# An antibody Fv against a Weissella FeS cluster biogenesis protein

The target is an FeS cluster biogenesis domain-containing protein from Weissella.

Target sequence: MDLEFSDDVMMRIKKHLNADTVVVLDFDDGVGPFSKVGICSLDTAFKLVLTTKAAATPEFDAEIESNLGQVLIKDYSKEQLDQQMTVIQDDNLNLVLKGAGGILDGHMQMIDLQNK

Starting Fv, numbered sequentially along each chain: VH: EVQLVESGGGLVQPGGSLRLSCAASGFKLFMFDMNWVRQAPGKGLEWVGEIKEDDDEITTHYAESVKGRFTISRDDSKNSLYLQMNSLKTEDTAVYYCARDLGTDLGYLSKDQQKDPWGQGTTVTVSS VL: DIVMTQTPLSLSVTPGQPASISCKSSQSLLKKDGRYNLNWVLQKPGQSPQRLIYEASNRDSGVPDRFSGSGSGTDFTLKISRVEAEDVGVYYCMQSKSLPTFGQGTKLEIK

A model of the two together, with the target as the first chain:
Amino acid sequence: MDLEFSDDVMMRIKKHLNADTVVVLDFDDGVGPFSKVGICSLDTAFKLVLTTKAAATPEFDAEIESNLGQVLIKDYSKEQLDQQMTVIQDDNLNLVLKGAGGILDGHMQMIDLQNK
Amino acid sequence: EVQLVESGGGLVQPGGSLRLSCAASGFKLFMFDMNWVRQAPGKGLEWVGEIKEDDDEITTHYAESVKGRFTISRDDSKNSLYLQMNSLKTEDTAVYYCARDLGTDLGYLSKDQQKDPWGQGTTVTVSS
Amino acid sequence: DIVMTQTPLSLSVTPGQPASISCKSSQSLLKKDGRYNLNWVLQKPGQSPQRLIYEASNRDSGVPDRFSGSGSGTDFTLKISRVEAEDVGVYYCMQSKSLPTFGQGTKLEIK
């Protein structure tokens, strides 16, 4: 299972990276510290979360390889993901998570939780 | 796989110019600080210069021995690093390496990507 | 510039015995985040340099656990608990707190 960030997304993420950064692709299902129940749209939703090693909780028990490095996921969220995925930026600067069968999330949020 | 490959070395007369290239694969150069390091025959390693990016501003720094004569640049579309060497001296004879600087533990990198790669080097000989 | 001084400059070791290399910097290598930008680099005969240790004490991927780095401030040490034939080469310390500088190198040989 592989995830590829486009260059413009990588440049955007770089501004938030430091030595302690951990990258999470969070299935927005209400499980874990970054998910919220009842605020999701009718579609399956994800968040790209930049957090710290200390704040990454045991729910993030699997990882996928990417051109940015390791991305943590909740293992069961693999059922909502494809073997080959990309993150791109649309004309409105929205992050789009794409898989082999099409768009998995057309308005994925990037959230930096490294500072209070 | 993370890899760096230098090219463009050769024989040049004193006062001449030469441009070295460093092609990167397995990572994007714009994500990292990049360095040139050289090694004269029978000598130790000597840092030549760096290129880094802070807040969309690209900056370069050079060792005093090459300042004003050498220029580092980066082409993000080709994922390549360059060293333009002008007014070459016999003292510039060396093997030139490009290197990625991972002086810190980056939590998002996988263990394989935390390896700090060096290229295989390209030889520059400045001689009459 | 920060001057890096290595001792010894040459070391001959019987296989299986320990080795220790000292590196001293002319200024503290402590950064604001509490980390040290002190690296150890090995150049094996006929090969390109390779990083062994970053941030004074962290081994790179694939580096055997017989290699360990320690130290703080201006004084740093690389230790090899049991030297093997494949460990021969020249060891450099390098700082990257300011404009990068290398030590003179320590040549490790097998007796």

All structures and binding outcomes described here come from computation, not from measurement.

## The heavy-chain loops facing D7 to K15

The first trial replaces D with I at position H:56, in CDR-H2 (H: and L: mark the binder's heavy and light chains; target residues have no prefix). Computed binding goes down. In the starting design, H:D56 forms a salt bridge with K15, on a target helix. Isoleucine has no charge to offer the lysine, which may be why the variant has no reliably predicted binding mode. The starting design remains the parent, the best design so far, on which each trial builds.

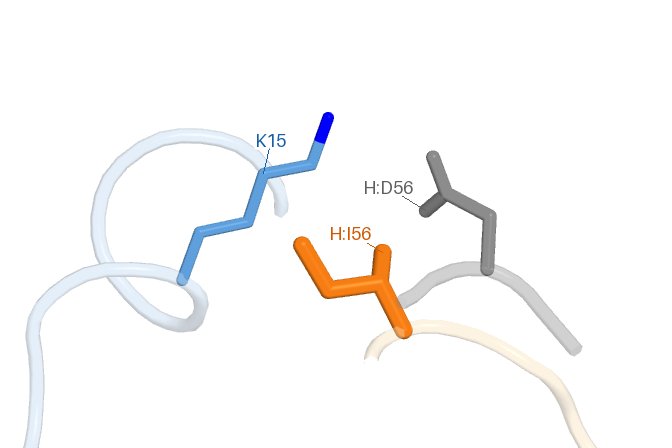
D to I at position H:56 near K15, with the variant laid onto the parent's pose, the old side chain in gray, the new one in orange and the target residue in blue. Each close-up shows one of several predicted models, with close polar atoms joined by dashes; only those that persist from model to model count as bonds in the text.

F to E at position H:30, in CDR-H1, is computed to be unfavorable. The parent's phenylalanine rests against D7, M10 and M11, while its backbone hydrogen-bonds to K14. The variant cannot be placed on the target with confidence. A carboxylate is probably a poor match for a patch made of methionines and an aspartate.

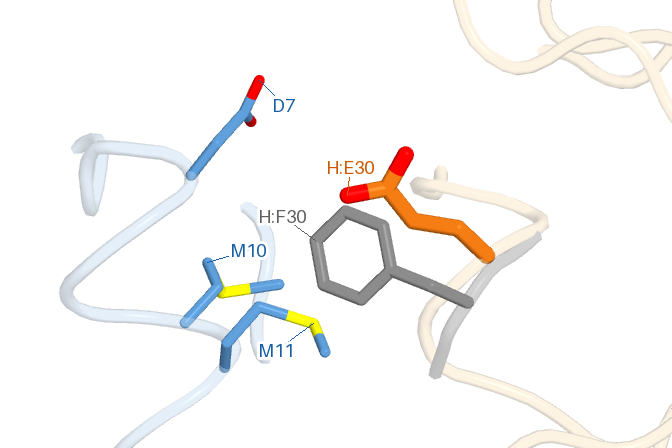
F to E at position H:30, with target residues D7, M10 and M11.

## CDR-H3 near G69

With Q to T at position H:113, computed binding is essentially unchanged. The glutamine hydrogen-bonds to the backbone of G69, whereas the shorter threonine makes no lasting contact. H:Y108 also loses its backbone hydrogen bond with Q70, and H:E53 gains contact with K14. These changes may offset one another, and the parent is kept.

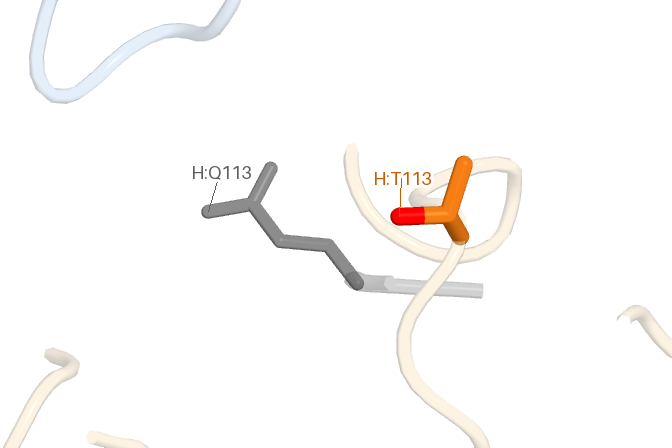
Q to T at position H:113, with the parent laid onto the new pose and no target residue near enough to draw.

The next trial makes L to T at position H:109, and the modelled interface deteriorates. The leucine only grazes L68, G69 and Q70, yet with threonine no dependable pose emerges. Such light contacts do not explain the loss, though the leucine might help shape the loop.

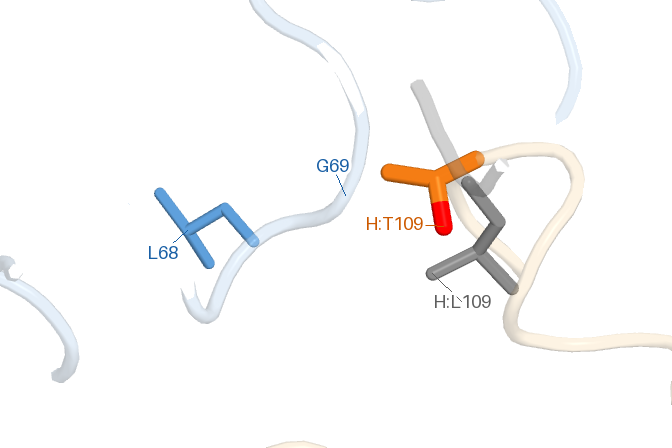
L to T at position H:109, beside target residues L68 and G69.

## CDR-H2 away from the target surface

D to E at position H:54 is computed to be favorable. Neither acid holds a steady contact with the target, and the change seen elsewhere is that H:K28 stops packing against D7. The replacement keeps the charge and adds a methylene group, but the contacts do not show why that helps. This variant becomes the parent.

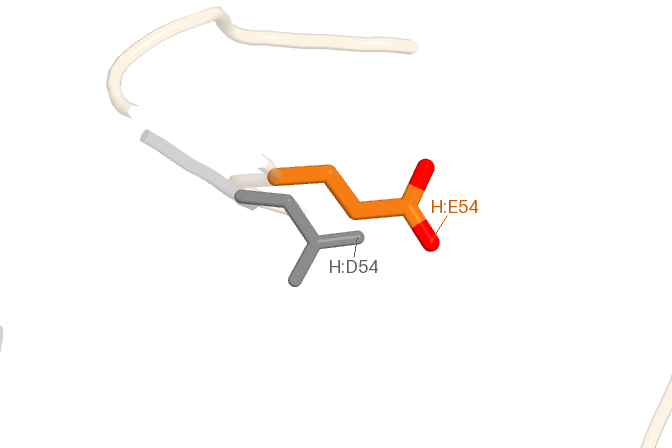
D to E at position H:54, with no target residue close enough to show.

## CDR-H3 at the loop around A19

Computed binding falls with G to R at position H:107. The glycine makes a backbone-to-backbone hydrogen bond with A19, and the variant's placement is too uncertain to assign contacts. Arginine can in principle form the same bond, so the difficulty may lie in how this parent's loop accommodates a large, charged, conformationally more restricted residue. The replacement is not kept.

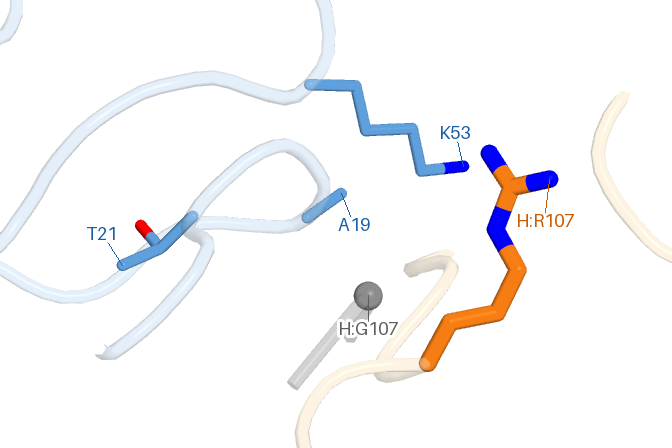
G to R at position H:107, with target residues A19, T21 and K53.

Nearby, D to A at position H:105 improves the modelled interface. Both residues merely brush A19. The new feature elsewhere, L:D33 lying close to the like-charged D20, would not be expected to help. Removing a carboxylate with no evident partner could lower the cost of shedding water on binding, although the contacts do not establish this. H:A105 is carried forward with H:E54.

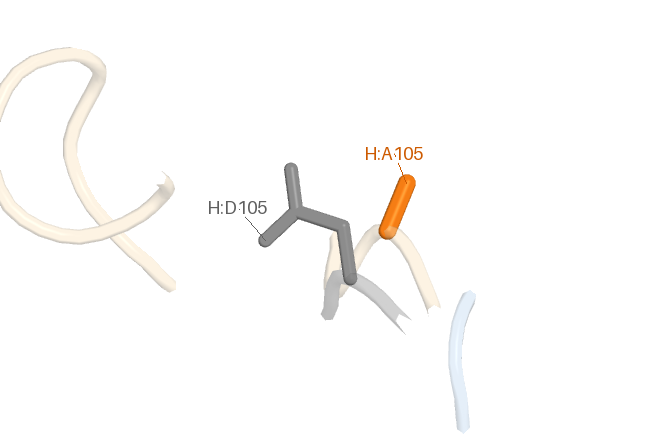
D to A at position H:105, with no target residue within drawing distance.

## The helix at K15 and M10

D to T at position H:56 lowers computed binding. The parent's aspartate lies against K15 and forms a salt bridge with it, while threonine holds no stable contact. In addition, H:R74 comes near the like-charged K14 and H:Q113 loses a hydrogen bond to the S66 backbone, though H:Y108 gains packing with L68. Since polar threonine and nonpolar isoleucine both fall short, the negative charge probably matters here, and H:D56 stays.

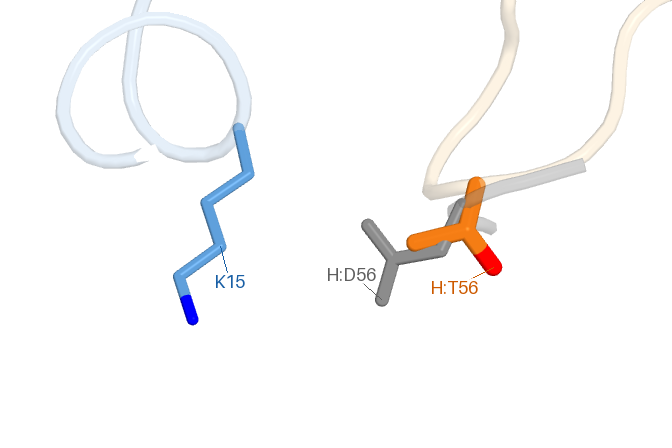
D to T at position H:56, beside target residue K15.

The modelled interface deteriorates sharply with F to M at position H:30. Phenylalanine covers D7, M10 and M11 in the parent, but the methionine variant yields no trustworthy pose. Taken with the glutamate trial, this suggests that hydrophobicity alone is not enough and that the patch prefers a broad, rigid ring.

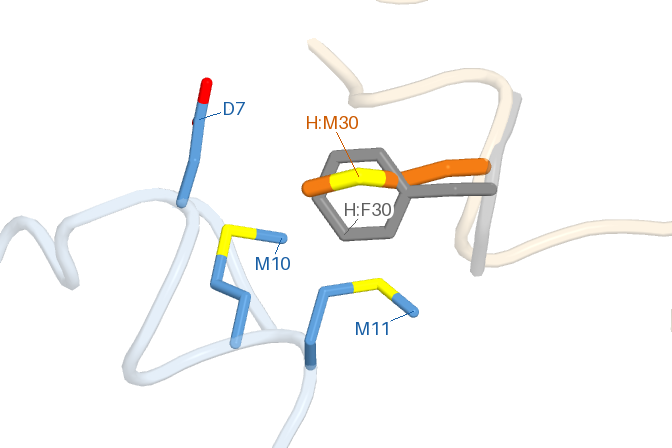
F to M at position H:30, with target residues D7, M10 and M11.

## The flanks of CDR-H3

With D to I at position H:101, computed binding goes up by a large margin. Neither residue engages the target steadily, and H:Y108 even loses its packing against T21, so direct contacts do not account for the gain. One possibility is that exchanging a charge for a branched, nonpolar side chain steadies the loop in a shape suited to binding. H:I101 joins H:E54 and H:A105 in the parent.

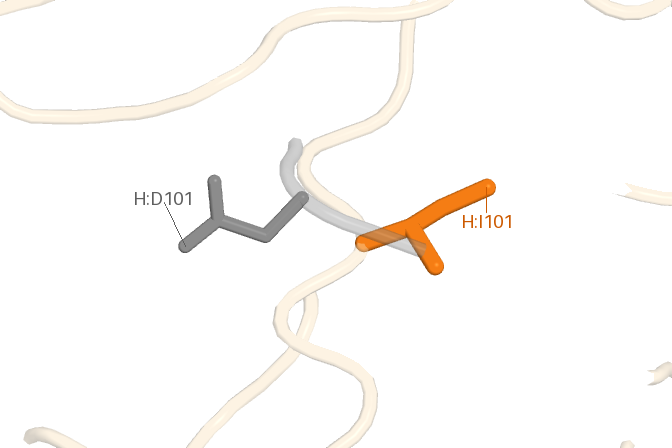
D to I at position H:101, with no target residue near enough to appear.

S to H at position H:110 is computed to be unfavorable. Serine sits against Q70, and the larger histidine reaches E65 and G69 as well. Meanwhile H:Q113 loses both its hydrogen bond to the S66 backbone and its packing with G69. The ring seems to gain its contacts at a neighbor's expense, and serine is retained.

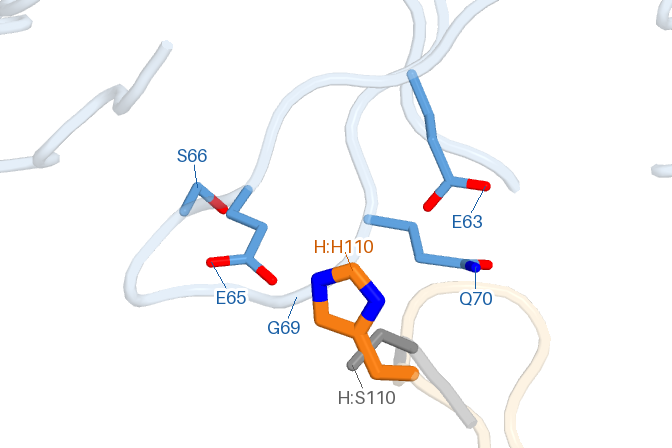
S to H at position H:110, among target residues E63, E65, S66, G69 and Q70.

A further trial, S to L at position H:110, sends computed binding steeply down. Leucine meets L68 instead of Q70, and the binder shifts on the target. H:A105 now lies against L17 and N18, and H:L106 moves from A19 to L17. H:G107 loses its backbone hydrogen bond with A19, and H:Y108 leaves L17. Both larger residues disturb contacts beyond their own, which suggests that this position is best kept small.

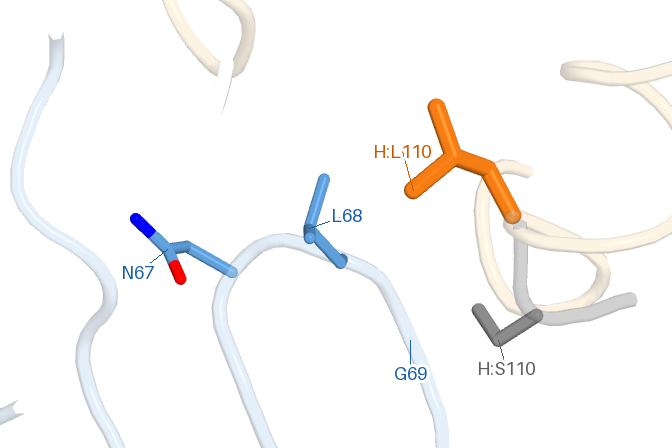
S to L at position H:110, with the parent laid onto the new pose and target residues N67, L68 and G69 drawn.

## CDR-H1 beside D7

K to V at position H:28 leaves computed binding about level. Lysine forms a salt bridge with D7 and leans on M10; valine gives up the bridge, keeps M10 and adds N67. Elsewhere H:Y108 gains contact with L68, while H:Q113 loses its hold on S66 and G69. The added packing may compensate for the lost polar interactions. The parent keeps its lysine.

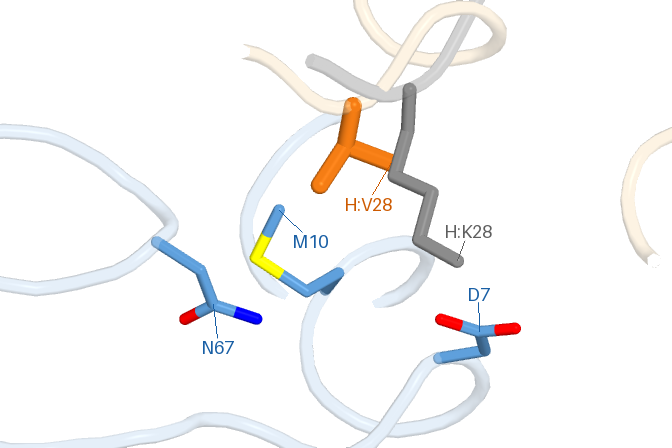
K to V at position H:28, with target residues D7, M10 and N67.

## CDR-H3 along A19 to V22

G to R at position H:107 is tried again on the current parent, and the modelled interface improves. Arginine preserves glycine's backbone hydrogen bond with A19 and lays its long side chain against D20 and V22. H:Y108 regains its packing with T21, while H:Q113 loses its packing with G69. A positive charge may suit the surroundings of D20, although the arginine forms no salt bridge in the model.

The same replacement is computed to be unfavorable in the parent that still has H:D101 and H:D105. Removing those aspartates plausibly changes the loop's shape or frees the arginine from competing attractions within it, but no trial shows which removal matters. H:R107 is kept.

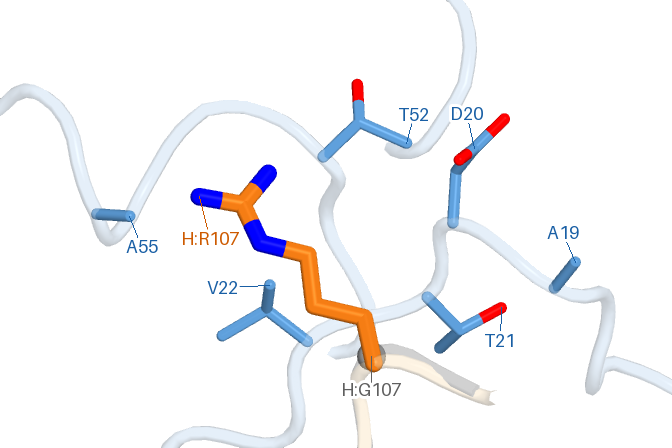
G to R at position H:107, with target residues A19, D20, T21, V22, T52 and A55.

## The interface as a whole

The best design carries D to E at position H:54, D to I at position H:101, D to A at position H:105 and G to R at position H:107. Its computed binding is far above that of the starting design, and its interface is predicted with confidence.

Final sequence: VH: EVQLVESGGGLVQPGGSLRLSCAASGFKLFMFDMNWVRQAPGKGLEWVGEIKEEDDEITTHYAESVKGRFTISRDDSKNSLYLQMNSLKTEDTAVYYCARILGTALRYLSKDQQKDPWGQGTTVTVSS VL: DIVMTQTPLSLSVTPGQPASISCKSSQSLLKKDGRYNLNWVLQKPGQSPQRLIYEASNRDSGVPDRFSGSGSGTDFTLKISRVEAEDVGVYYCMQSKSLPTFGQGTKLEIK

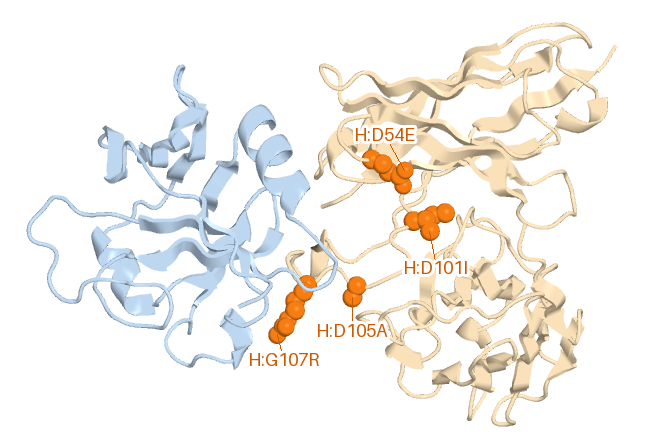
The whole final complex, with the target in pale blue, the binder in pale orange and the side chains that differ from the start as orange spheres.

Along the target's helix, the predictions favor an aromatic ring at H:30 over D7, M10 and M11, with nonpolar H:M31 alongside on M10 and K14. Acids meet the lysines, H:E53 pairing with K14 and H:D56 with K15. The salt bridge from H:K28 to D7 appears dispensable, since valine does about as well.

Across the neighboring loop and strands, the modelled binder relies on backbone hydrogen bonds supported by packing. H:R107 bonds to A19 and covers D20 and V22, with H:L106 resting on A19. H:Y108 bonds to T21 and Q70 and packs against L17 and T21. A small polar serine at H:110 hydrogen-bonds to E65, the more tolerant H:113 reaches the S66 backbone, and L:R35 supplies the counter-charge for D20.

The predictions disfavor giving up the ring at H:30 or the charge at H:56, putting threonine in place of leucine at H:109, and adding bulk at H:110. They favor glutamate at H:54 and nonpolar residues over aspartate at H:101 and H:105, even though these positions make little or no contact with the target. Arginine at H:107 is favored only in the loop from which those aspartates have been removed.